# Editing a nanobody against a Burkholderia glumae protein

The target is a DUF7668 domain-containing protein from Burkholderia glumae.

Target sequence: MTNADIKSAVSEIVSLLAREDFDALDRRGTLAAGSKESLKNFVADYLRGARRLSMPPPSTYDELDVYETPEPQRRRVDFDLWVDGERSDLTAQIYVEEAPSGTVSALLYDIRVL

Starting nanobody, numbered sequentially along the chain: QVQLQESGGGLVQPGGSLRLSCAASGFNFRRYVMSWVRQAPGEGREWVSYILRFSGVAYYADSVKGRFTIARDNVKNTLYLLMDSLKSDDTAVYYCARVSRGAYSFSSLLGIDVWGQGTQVTVSS

Co-folded model of the target and the binder:
């Protein structure tokens, strides 16, 4: 699994988050089971109604915080979300995994204040 | 080598002020929630304050709220504690602390993975 695979998988999730499109994230199978409403509510509480998630600068994908996991085919990415054009303390925790087939997939596991 | 180095402690009269500094090195400072913890003579460690990474939103123990201000400079990799209206009860060793990225609570000592050496603050008339 290459750095380009990780960037591509992460950017797809982040672009949907920037549109706050949790329904699309869910339909694509990129959310942990049963997590849509809790993630959506957590983000809404953080934004407090007046602020919005926004697209990160493209350069953020060149400096991803990538962590090893006990599973060699899986990486964890901590991606700080952008709010009204500024980097925030709201972090998406994304797992990127390569199947034996070579297919790369990503899961938005959690959104936390870090 | 991950290091946290406190300075600025000393002797001060009740009602006085001090500013503590903590120089961070060996890690990406701006990626961590940072905290101050204190230990009075013969006591356990008590969480004082923490500050979020980018927003600068800060939280305080009730015992110091309104008198202490935590601040950070992510360019200089430095954490501060501005202490005003000091009381004898504030006498303690003050520790700079790094909160683990896996921490569940930022006001709990359980979440701290790096400690500074401490700086003594003594408030006496």
């Amino acid at each position: 699994m290459t750095n380009a695979d990780i960037k591509s998988a992460v950017s797809e999730i982040v672009s949907l988050l920037a549109r706050e499109d949790f329904d699309a994230l869910d339909r694509r199978g990129t959310l942990a089971a049963g997590s849509k409403e809790s993630l959506k509510n957590f983000v809404a509480d953080y934004l407090r109604g007046a602020r919005r998630l926004s697209m990160p600068p493209p350069s953020t994908y060149d400096e991803l915080d990538v962590y090893e996991t006990p599973e060699p085919q899986r990486r964890r990415v901590d991606f700080d979300l952008w709010v009204d054009g500024e980097r925030s303390d709201l972090t998406a925790q994304i797992y990127v995994e390569e199947a034996p087939s070579g297919t790369v997939s990503a899961l938005l596991y959690d959104i936390r204040v870090l | 080598q991950v290091q946290l180095q406190e300075s600025g402690g000393g002797l001060v009269q009740p009602g006085g002020s001090l500013r503590l500094s903590c120089a961070a090195s060996g890690f990406n400072f701006r990626r961590y929630v940072m905290s101050w913890v204190r230990q009075a003579p013969g006591e356990g460690r008590e969480w004082v304050s923490y500050i979020l990474r980018f927003s600068g939103v800060a939280y305080y123990a009730d015992s110091v709220k309104g008198r202490f201000t935590i601040a950070r400079d992510n360019v200089k990799n430095t954490l501060y504690l501005l202490m005003d209206s000091l009381k004898s009860d504030d006498t303690a060793v003050y520790y700079c602390a790094r909160v683990s990225r896996g921490a569940y609570s930022f006001s709990s000592l359980l979440g701290i993975d790096v400690w500074g050496q401490g700086t003594q603050v003594t408030v006496s008339s």

All structures and outcomes here are computed predictions, and none has been checked by experiment.

## 1. R53H

With R53H, predicted binding deteriorates relative to the starting design, our first reference. In the binder's CDR2 loop, R53 forms salt bridges with target D80 and D89, hydrogen-bonds to T91 and rests against L114. The variant has no reliable placement, plausibly because histidine is too short and too weakly charged for this acidic patch.

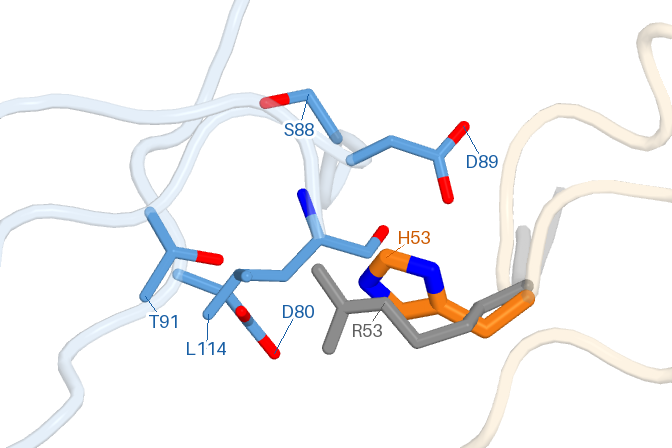
R53H overlaid on the reference pose, with the old side chain gray, the new one orange and target residues, including D80 and D89, blue. Dashes in these pictures mark polar contacts in a single prediction; the text follows the consensus of the predictions, so the two can differ.

## 2. N28K and Y104E

The predicted binding call for N28K with Y104E is a large gain. Binder position 28, in CDR1, has no steady contact before or after. In CDR3, Y104 only grazes target R112, and E104 holds no lasting contact. Elsewhere, binder V33 and L52 settle against target L114, and binder R31 against target D65, while R53 loses its salt bridge to target D89.

These contacts don't clearly explain the gain, and neither edit can be credited alone. The pair becomes the reference.

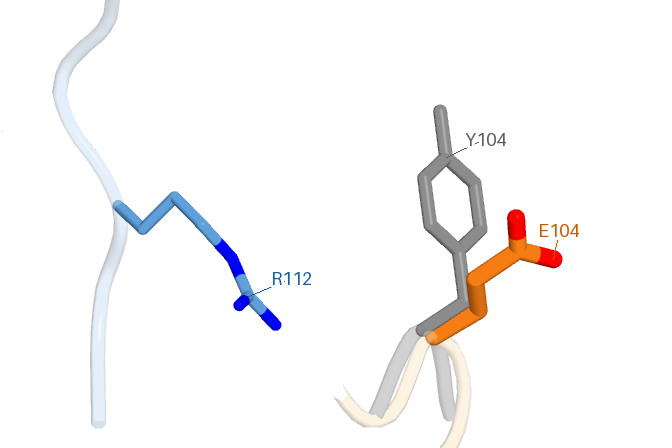
Y104E beside target R112.

## 3. S55R

For S55R, the computed verdict is strongly unfavorable. Binder S55, in CDR2, hydrogen-bonds to target D89 through both backbone and side chain. With arginine, no convincing complex emerges, probably because its long side chain cannot fit where the small hydroxyl does.

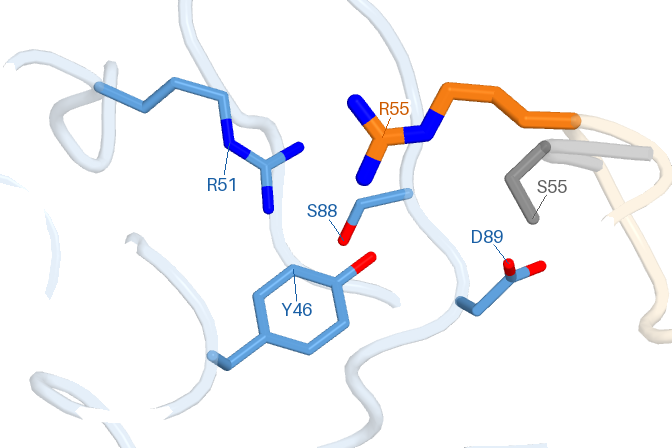
S55R overlaid on the reference pose, near target S88 and D89.

## 4. R101Y and F106M

Together, R101Y and F106M are predicted to hinder binding severely. In the binder's CDR3, R101 forms a salt bridge with target D78 and hydrogen-bonds to Y67, while both R101 and F106 lie against target L114. The variant's placement is uncertain. Losing the charge pair is a likely cost, but the two effects aren't separated.

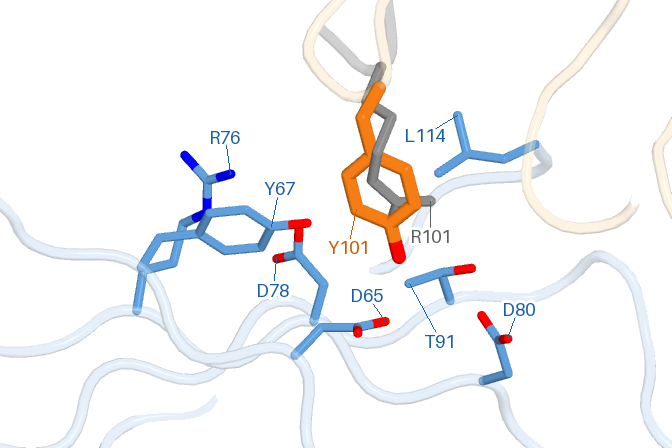
R101Y among target Y67, D78 and L114.

## 5. F54M

For F54M, we'd expect much weaker binding than the reference's. The binder's F54, in CDR2, sits against target R87 and D89, and its backbone hydrogen-bonds to D89. Methionine yields no dependable pose, suggesting that a flexible chain cannot replace a broad ring on this target loop.

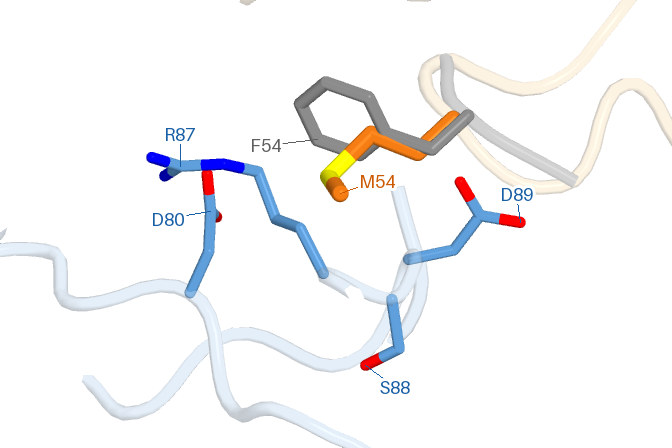
F54M overlaid on the reference pose, near target R87 and D89.

## 6. S55N

S55N probably makes a far worse binder. Asparagine can donate hydrogen bonds, as the binder's serine does to target D89, yet the variant cannot be placed with confidence. Polarity alone seems insufficient where size and geometry also matter.

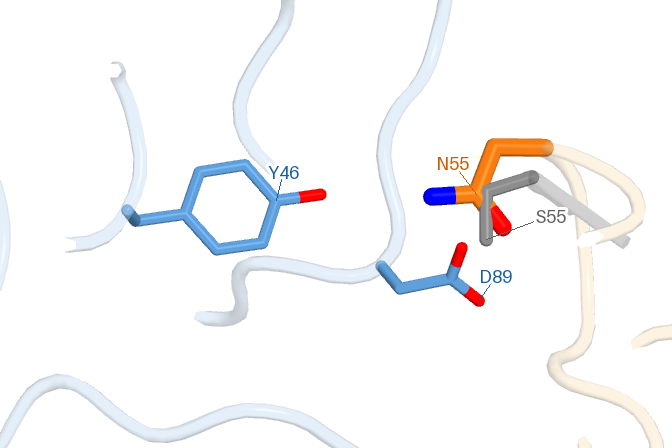
S55N with target Y46 and D89.

## 7. F106I

With F106I, modelled binding deteriorates. Both side chains touch target L114, but the smaller, branched isoleucine may cover it less well. Elsewhere, binder R101 gains a salt bridge with target D80, while binder R31 loses its packing against target D65 and comes near the like-charged R87.

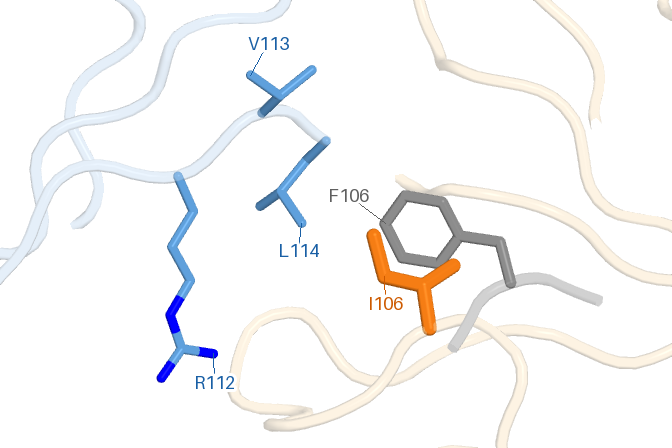
F106I beside target R112, V113 and L114.

## 8. G102D

The predicted call for G102D is a gain. The binder's CDR3 glycine only brushes target R112, whereas aspartate forms a salt bridge with R76 on a target strand. Adding a complementary charge without sacrificing another interaction likely explains the benefit. This variant becomes the reference.

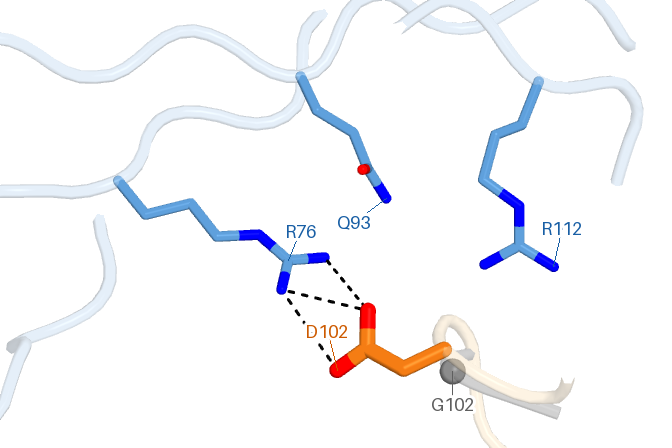
G102D with target R76, Q93 and R112.

## 9. R31S

Looking at R31S, the computed verdict is neutral. In CDR1, binder R31 packs and pairs its charge with target D65, which serine hardly reaches. Binder K28 picks up a salt bridge to D65 and may compensate. The reference keeps R31.

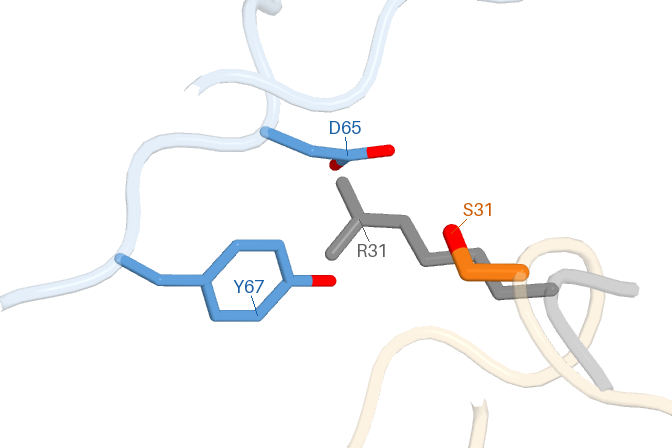
R31S near target D65 and Y67.

## 10. R53M and S55A

R53M with S55A is expected to hinder binding greatly. Methionine lacks the charge that pairs binder R53 with target D80, and alanine lacks the hydroxyl that binder S55 offers target D89. No reliable complex is found, and either loss could be responsible.

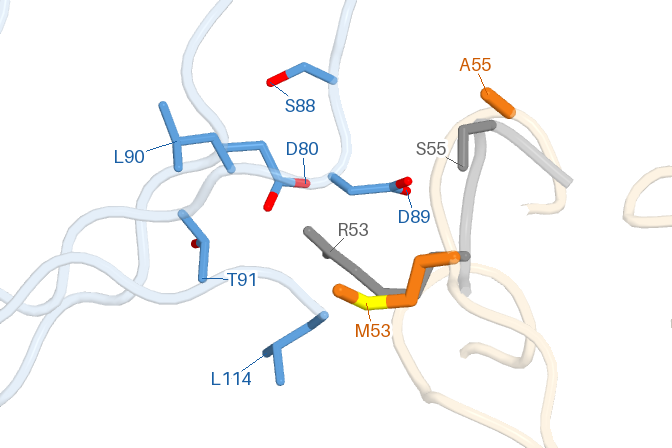
R53M and S55A overlaid on the reference pose, near target D80 and D89.

## 11. R53G and A103Y

For R53G with A103Y, we'd expect far weaker binding. Glycine removes the binder side chain that reaches target D80 and L114. Tyrosine adds bulk in CDR3, where the backbone of A103 hydrogen-bonds to target R112. The pose is unresolved, and although the result fits the other R53 replacements, A103Y may contribute.

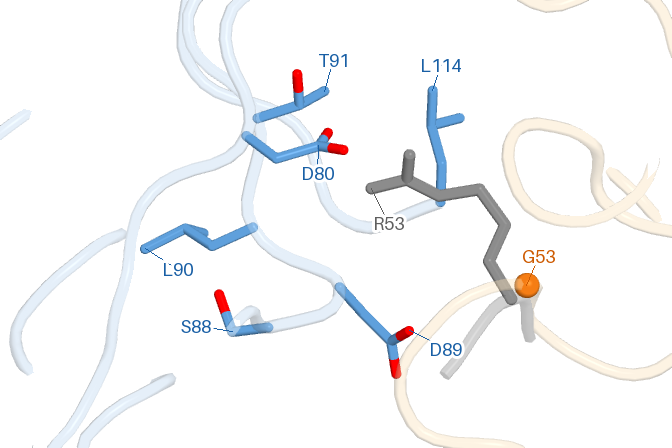
R53G overlaid on the reference pose, near target D80, D89 and L114.

## 12. R30N

R30N is predicted to make a better binder. In CDR1, R30 holds a positive charge near target R87, whereas neutral asparagine just skims that residue. Reduced repulsion is the likely reason, even though binder R31 now lies near R87. The edit joins the reference.

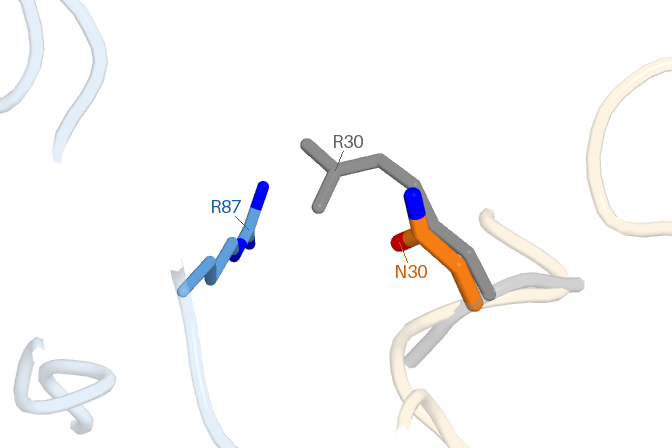
R30N beside target R87.

## 13. F54I

With F54I, predicted binding declines. Binder F54 spans target R87, S88 and D89. Isoleucine keeps the backbone hydrogen bond to D89 but packs against R87 alone, and binder R53 trades a hydrogen bond to the target's D89 backbone for one to T91. As with methionine, hydrophobicity seems a poor substitute for the ring's shape.

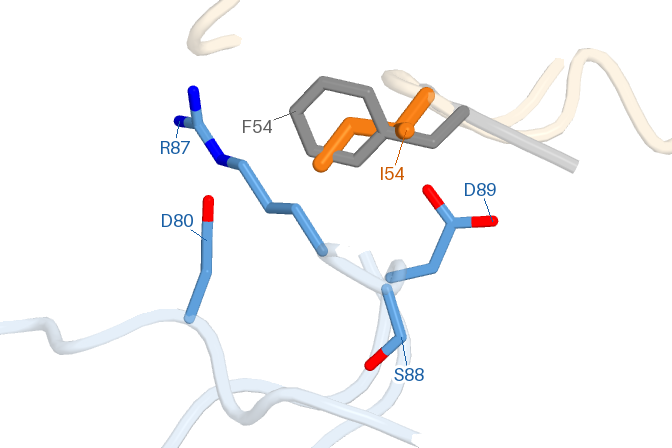
F54I against target R87, S88 and D89.

## 14. L52A

The computed call for L52A is a large loss. In CDR2, binder L52 leans on target D89 and L114. Alanine touches V113 and L114, the pose shifts, and binder R31 loses its hold on target D65. Several new contacts fail to make up the difference, suggesting that bulk at position 52 helps seat the nanobody.

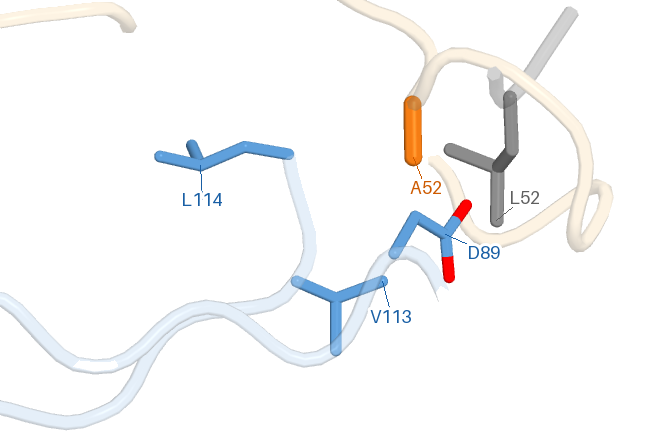
L52A with target D89, V113 and L114.

## 15. L52Y

For L52Y, the predicted verdict is neutral. Tyrosine preserves leucine's contacts with target D89 and L114 and adds V113. There appears to be room for a larger side chain but no reward for it, so the reference keeps L52.

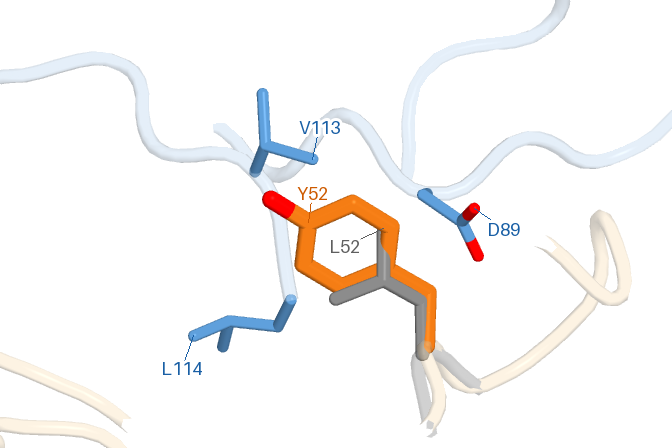
L52Y with target D89, V113 and L114.

## 16. V33M and S55H

V33M with S55H sharply hinders modelled binding. Binder position 33, in CDR1, touches target L114 with either side chain. Histidine at 55 gives up both hydrogen bonds to target D89 for one to the backbone of target R87. That exchange is the likelier cause, given the other S55 variants, though V33M isn't tested alone.

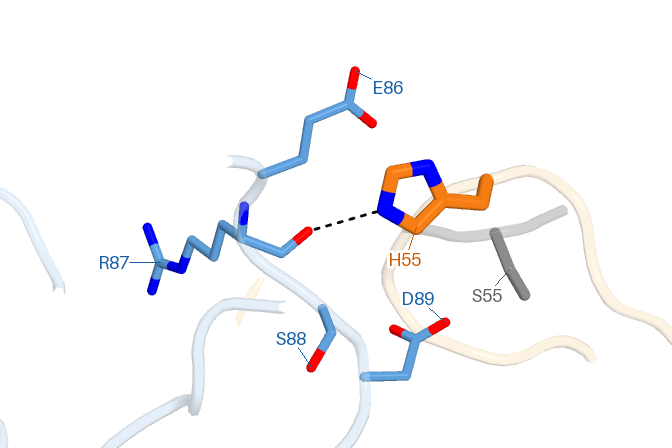
S55H near target R87, S88 and D89.

## 17. L52N and D102G

For L52N with D102G, we'd expect binding well below the reference's. Glycine removes the salt bridge to target R76, undoing an earlier gain, while asparagine replaces a hydrophobic partner of target L114 with a polar one. The variant has no trustworthy pose, and both edits may play a part.

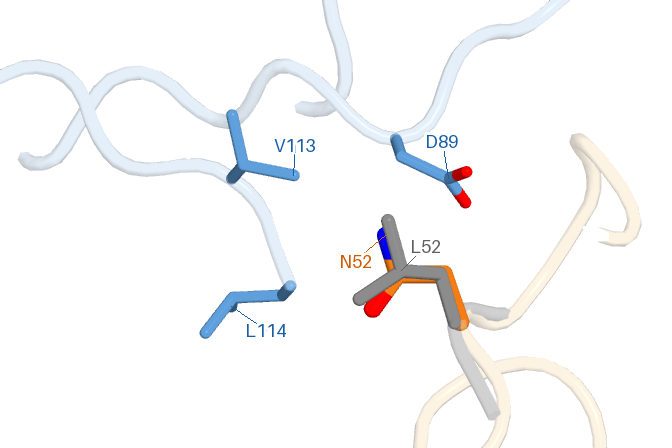
L52N with target D89, V113 and L114.

## 18. L52M and D102N

L52M with D102N is probably neutral for predicted binding. Methionine keeps the contact with target L114 and exchanges D89 for V113. Asparagine turns the salt bridge with target R76 into a hydrogen bond. Each may preserve enough of the old role, or their effects may offset each other. The reference stands.

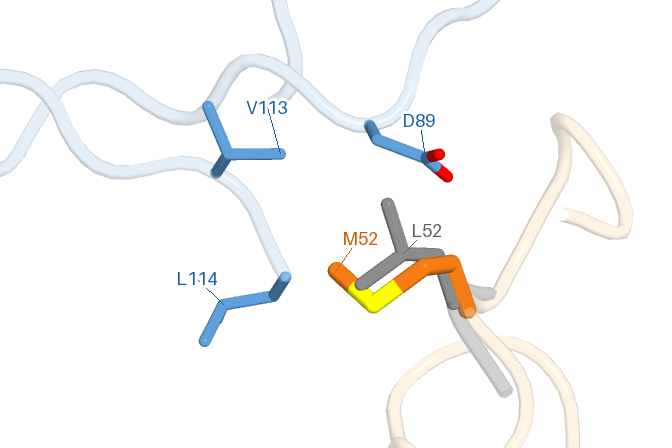
L52M with target D89, V113 and L114.

## What this target wants from a binder

The best design carries N28K, R30N, G102D and Y104E, and is predicted to bind far better than the start.

Final sequence: QVQLQESGGGLVQPGGSLRLSCAASGFKFNRYVMSWVRQAPGEGREWVSYILRFSGVAYYADSVKGRFTIARDNVKNTLYLLMDSLKSDDTAVYYCARVSRDAESFSSLLGIDVWGQGTQVTVSS

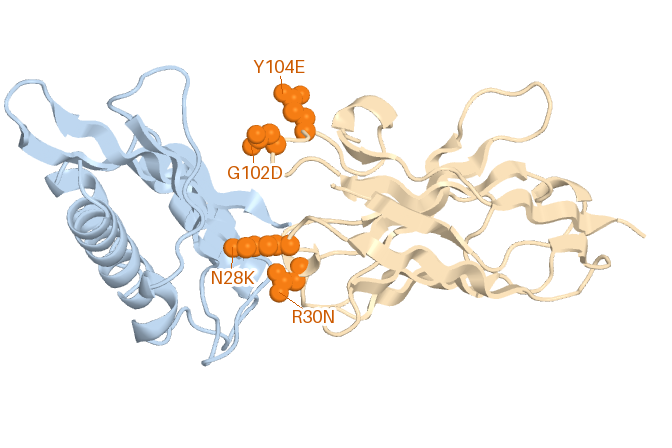
The final complex, with the target pale blue, the binder pale orange and side chains that differ from the start as orange spheres.

The predictions favor a CDR2 fitted closely to the target loop around D89. That means arginine at binder position 53 to reach target D80, phenylalanine at 54 to cover the loop, and a small serine at 55 to hydrogen-bond with target D89. Every variant altering one of these three fares worse.

Around target L114, they favor hydrophobic cover from binder V33, L52 and F106. Position 52 tolerates tyrosine and, in a paired edit, methionine, while 106 prefers phenylalanine to isoleucine.

They also favor matched charges, with binder R101 facing target D78, binder D102 facing target R76, and binder K28 or R31 facing target D65. Asparagine may suffice at 102, and K28 and E104 are best kept together because their gain is seen only as a pair. The things to avoid are a positive charge at binder position 30 beside target R87, a tiny side chain at 52, and extra bulk at 55.